# Substitutions in a nanobody against a Natronolimnohabitans transcriptional regulator

The target is a transcriptional regulator from Natronolimnohabitans, or possibly one domain of it: MGQLRTELYDSLSNHHRRRLLLELLTESPRTASISRVDDETERLEFHHVHLPKLDDYGFIEWHRSLCCIERGPRFDDARPILEQVAADTDRFSTCN

The starting nanobody, numbered sequentially along its chain: QVQLQESGGGLVQAGGSLRLSCAASGRTFSIEAMGWFRQAPGKEREFVAAIDWDDGTTYDADSVKGRFAISRDNAKNTVYLQMNSLKPEDTAVYYCAARVAEDDDGEEIYKLYWGQGTQVTVSS

Here is the predicted structure of the unmutated complex.
Amino acid sequence: MGQLRTELYDSLSNHHRRRLLLELLTESPRTASISRVDDETERLEFHHVHLPKLDDYGFIEWHRSLCCIERGPRFDDARPILEQVAADTDRFSTCN
Amino acid sequence: QVQLQESGGGLVQAGGSLRLSCAASGRTFSIEAMGWFRQAPGKEREFVAAIDWDDGTTYDADSVKGRFAISRDNAKNTVYLQMNSLKPEDTAVYYCAARVAEDDDGEEIYKLYWGQGTQVTVSS
């Protein structure tokens, strides 16, 4: 499982990909977009780099026409680590 | 700001057919794509089919390929799902989905809207 670990580490190394995977823990399907007030370069990168990467790894299934994602065929392989990351994020979050 | 209304669900015997419809209505919007998802008892909502609104390109889940056909009527803002050769495993609530461009305070935004769902039950 060295390949799965490498792919998951790569997926989680960017905050947009990480947030999207964590959101899929609680809701699927979801809108496949970030805020429209974000930088245009960042928005293009999301659609041309981040979504294709997660789809190619199989962690999401991307329905381009609807701009929608659902948990991919390999999402359950990632779930234990995603749940750990979510728990750690909550531990370090501040209320306010 | 956009409402989706599904219709055409019901009870049908295995091997039978149903046609689902979903009409979009509301103020000042344009459809980019429409599609169908379904949720069987005890399962997650899953993709069934989608259609690009401009060029009519269709996408089907492997589980329904060759049995279901999605189509659209641009003038009525309506998407259809023709379901043939139905199987008991097609039993689910079918949800319409639409990606829509809207004007928000002078800027164009895109939203994904969901219908309330229509029940399809396939008896053996």

All structures and binding outcomes here are computed predictions, not measurements.

1. With Y59->R/A97->M/I109->V introduced, the binder's predicted affinity falls. In the starting design, CDR2 residue Y59 rests against target S65, while in CDR3, A97 grazes target L66 and I109 has no stable partner. The variant gives no reliable complex, so the loss cannot be traced to any one substitution.

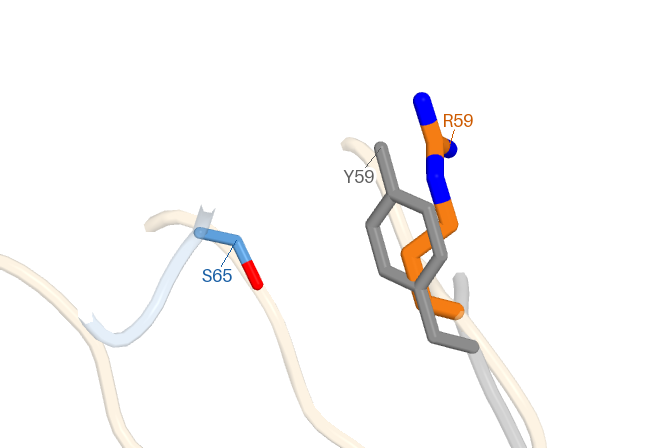
Y59->R beside target S65, with the old side chain in gray, the new one in orange and the target in blue. Dashes in these pictures mark polar contacts in a single prediction; only those that persist from model to model count as bonds in the text.

2. The A50->V/Y59->W/R99->K change seems to hurt modelled binding badly. The original residues all meet one short stretch of the target: A50 at L66, Y59 at S65, and R99 at L66 and C67. Extra bulk at binder positions 50 and 59 may crowd it, but there is no dependable new structure to check.

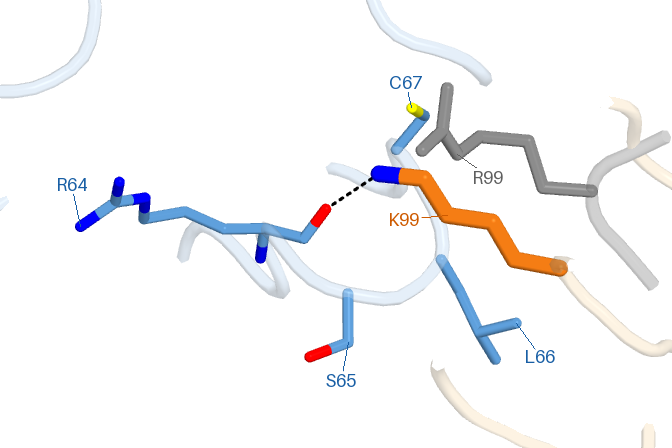
R99->K beside target R64, S65, L66 and C67.

3. A33->F is predicted to be strongly affinity-reducing. This CDR1 alanine lies against target S65, and the variant finds no convincing placement. The likely reason is that a space suited to a methyl group cannot take an aromatic ring.

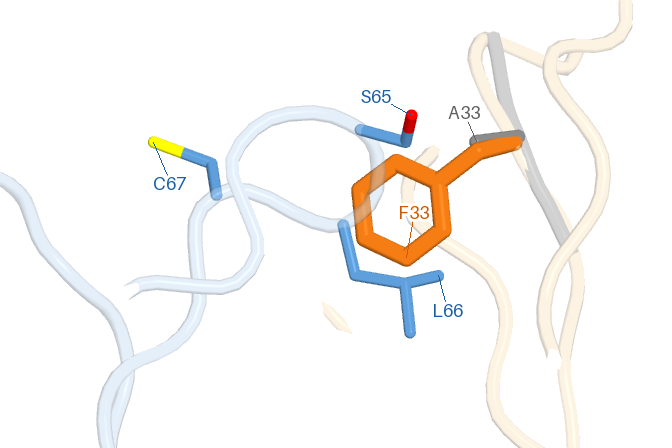
A33->F laid onto the earlier pose, near target S65, L66 and C67.

4. Relative to the current lead, still the starting design, D52->N/R99->N/E107->W seems to leave predicted complex formation about the same. Binder position 52 loses its hydrogen bond to target S65, and binder A33 loses its packing there. In exchange, N99 hydrogen-bonds to target T31 and the backbone of L66 and C67, W107 lies against target R36 and D38, and binder D104 forms a salt bridge with R36. Gains and losses may cancel, and the variant is not kept.

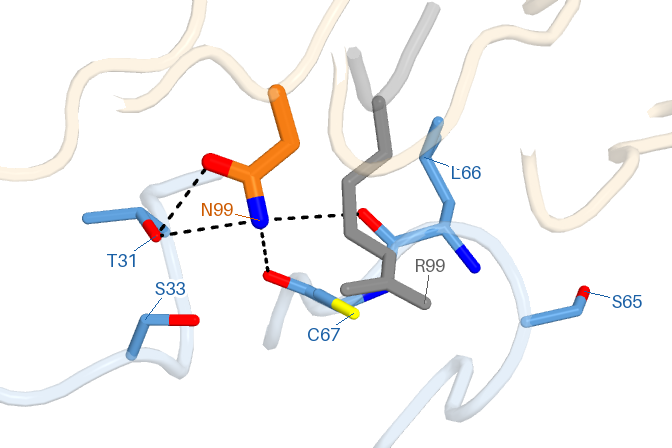
R99->N with target T31, S33, S65, L66 and C67.

5. If D55->T/R99->E/I109->T is tested, it is expected to come out far behind the current lead. Of the replaced residues, only R99 consistently touches the target, at L66 and C67. That makes its charge reversal the main suspect, though the new complex is too uncertain to confirm it.

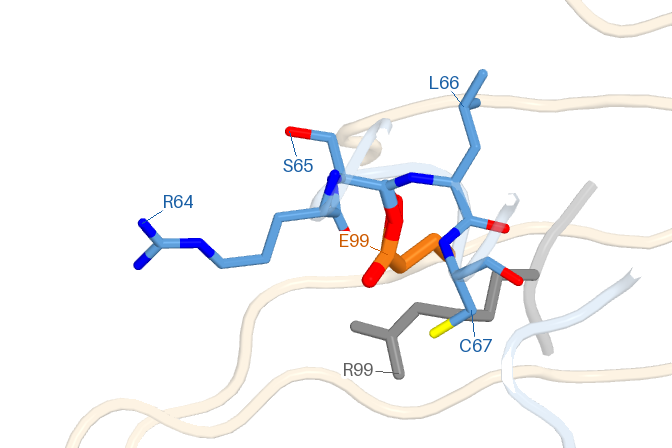
R99->E beside target R64, S65, L66 and C67.

6. The predicted consequence of E107->R is roughly preserved binding. In CDR3, E107 only brushes target R36, and the arginine makes no lasting contact. Charge appears to matter little at this peripheral position, and the lead is unchanged.

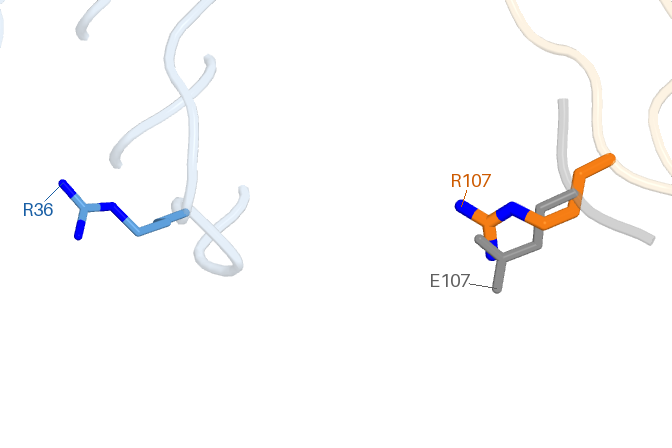
E107->R near target R36.

7. With A33->P/Y59->R/E107->K introduced, computed affinity drops. P33 still sits against target S65, but R59 barely reaches that serine, where the tyrosine packed. K107 gains a hydrogen bond to the backbone of target D38, and binder F47, I109 and Y110 pick up contacts too. These additions apparently fail to offset a poorer fit around S65, although no substitution is isolated.

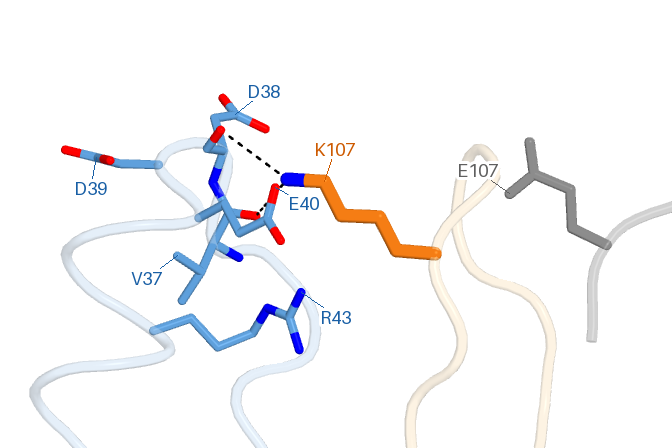
E107->K near target D38, E40 and R43, with the old binder laid onto the new pose.

8. The F29->S/R99->Q/I109->V change looks very damaging in the prediction. Binder F29 and I109 have no regular target partners, whereas R99 meets target L66 and C67. With no trustworthy complex to inspect, losing the arginine and disturbing the loops' own shape are both plausible causes.

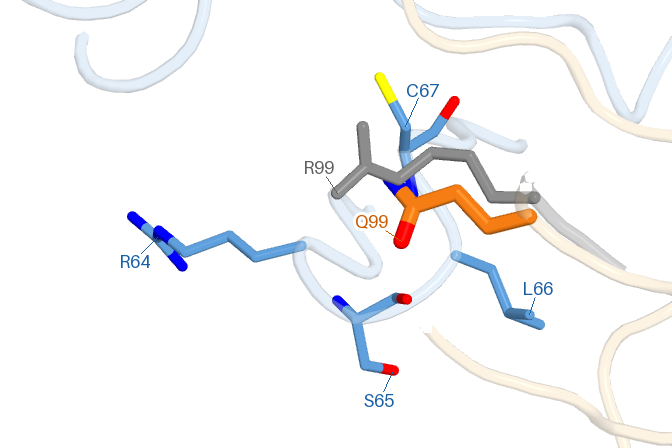
R99->Q beside target R64, S65, L66 and C67.

9. R99->E alone is predicted to be sharply affinity-reducing. A shorter, negative side chain replaces the arginine lying against target L66 and C67, and no clear binding mode remains. This substitution could by itself account for variant 5, though it does not separate the effect of charge from that of shape.

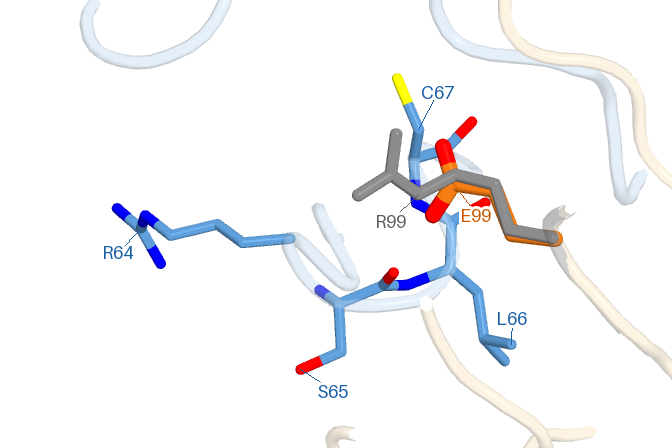
R99->E laid onto the earlier pose, beside target R64 through C67.

10. Relative to the current lead, A33->V/E107->D/L112->R seems to strongly disfavor modelled complex formation. The variant cannot be placed reliably, but the old contacts suggest reasons. Binder L112 sits on target L66 and C68, a nonpolar patch ill suited to arginine, and a branched valine at binder position 33 may crowd target S65.

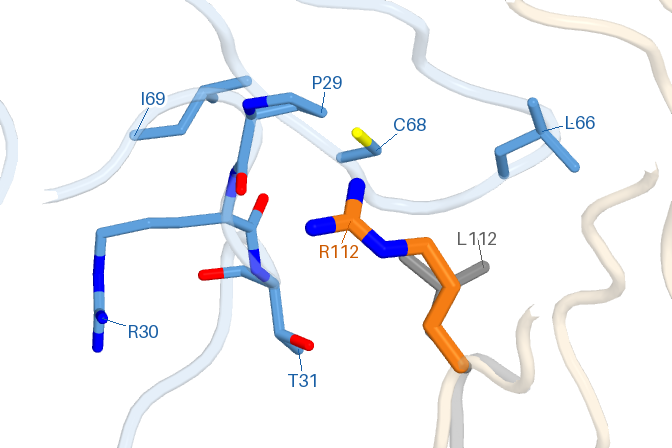
L112->R laid onto the earlier pose, near target P29, T31, L66 and C68.

11. If R99->G/E107->D/Y110->R is tested, it is expected to come out ahead, and it becomes the current lead. G99 only skims target S65 and L66, and D107 has no steady partner, but R110 packs against target C67, where the tyrosine had no stable contact. Binder F37 gains target E70 and binder L112 gains target T31, while binder E44 and Y59 lose their packing on target R71 and S65, respectively. One reading is that glycine lets CDR3 settle differently while R110 takes over from R99 at C67.

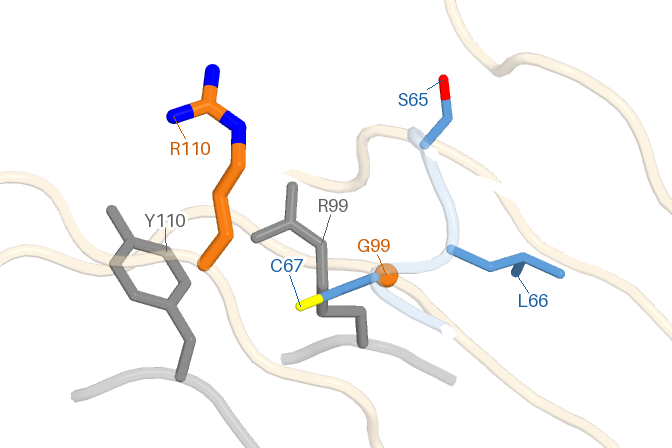
R99->G and Y110->R with target S65, L66 and C67.

12. The computed consequence of K111->Y, made on this new lead, is greatly weakened binding. Binder K111 makes only glancing contact with target C67, and the variant has no well-defined complex. So light a contact does not explain so large a loss.

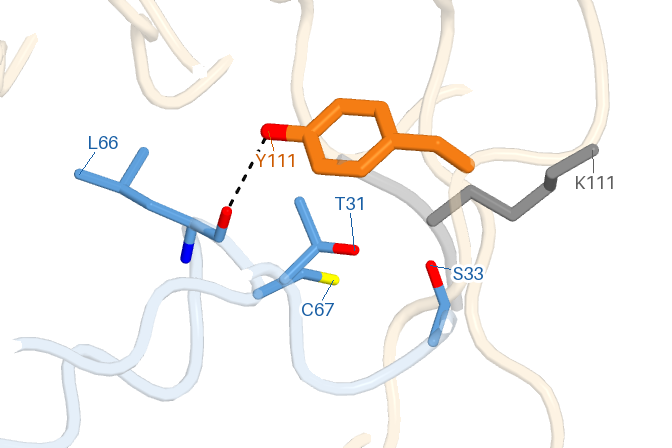
K111->Y near target T31, S33, L66 and C67.

13. With R110->Y restoring the original tyrosine, predicted affinity falls steeply. Both side chains pack against target C67, but binder F37 loses its contact with target E70. The reversal shows that R110 matters in this lead, perhaps through its charge or flexibility, since touching C67 is evidently not enough.

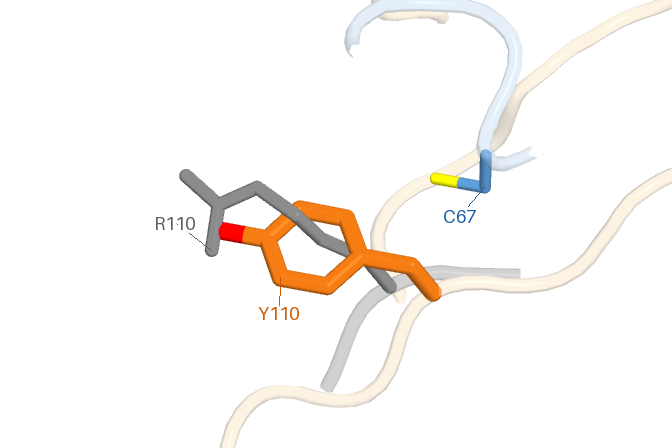
R110->Y beside target C67.

14. The E32->R/A33->G/G35->I change seems to hurt predicted binding severely. In the lead, these CDR1 residues face target S65 and L66. The variant binds in a different pose, with R32 against the like-charged target R5 and I35 against target Y9, which G33 just grazes. The larger side chains may no longer fit the original site.

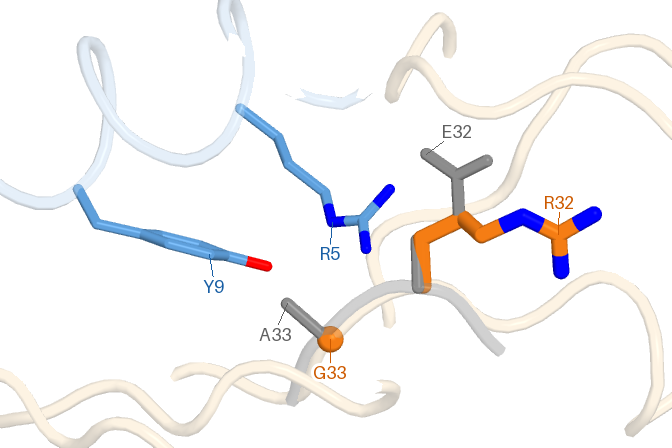
E32->R and A33->G near target R5 and Y9, with the old binder laid onto the new pose.

15. A33->G alone is predicted to be affinity-enhancing, and it joins the current lead. Alanine's packing on target S65 and L66 gives way to a backbone-to-backbone hydrogen bond with S65. Removing the methyl group probably lets the main chains approach each other. This also suggests that variant 14 suffers from its other substitutions, or from the combination.

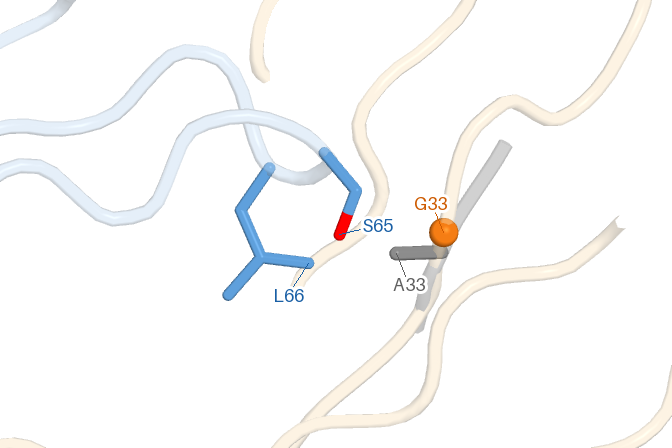
A33->G beside target S65 and L66.

16. Relative to the current lead, K111->R seems to leave modelled complex formation essentially unaffected. Lysine brushes target C67, and arginine brushes both L66 and C67. A long, positive side chain appears acceptable where tyrosine is not, but the swap is not carried forward.

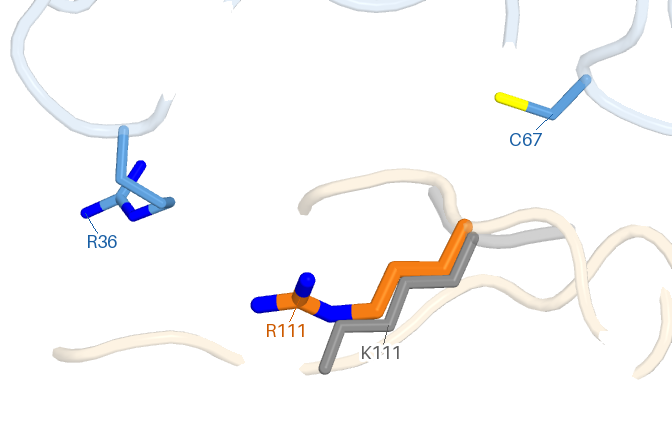
K111->R near target R36 and C67.

The best design is variant 15, which carries A33->G/R99->G/E107->D/Y110->R and is predicted to bind far better than the start: QVQLQESGGGLVQAGGSLRLSCAASGRTFSIEGMGWFRQAPGKEREFVAAIDWDDGTTYDADSVKGRFAISRDNAKNTVYLQMNSLKPEDTAVYYCAAGVAEDDDGDEIRKLYWGQGTQVTVSS

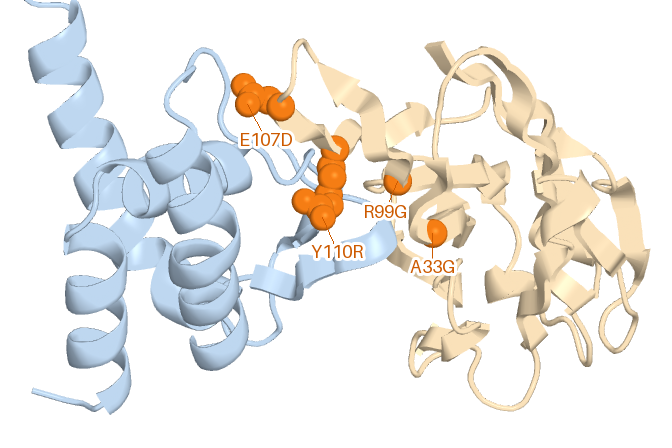
The final complex, with the target in pale blue, the binder in pale orange and the side chains that differ from the start as orange spheres.

The predictions favor a binder that fits closely around target S65 through C68. In the confidently modelled final complex, binder G33 and D52 hydrogen-bond to target S65, and E32 packs beside it. Small A50 meets target L66, R110 covers target C67, and hydrophobic L112 spans target T31, C67 and C68.

The framework supplies much of the rest. Binder F37, R45 and W114 surround target P29, with F37 also reaching L66, C68 and E70. Binder F47 lies against target H63, and binder E44 forms a salt bridge with target R71. None of these positions is varied, so their value is inferred from contacts alone. In CDR3, D107 pairs with target R43 but also sits near the like-charged target E40, and its own benefit is unproven.

The clearest predicted preferences are glycine at binder position 33 and arginine at 110, the latter seen alongside glycine at 99. Position 111 takes lysine or arginine. The predictions argue against an aromatic ring at 33, glutamate at 99 and tyrosine at 111. Added bulk at 35 or 50, replacement of Y59 and a charge at 112 also look risky, though that evidence comes only from combined substitutions.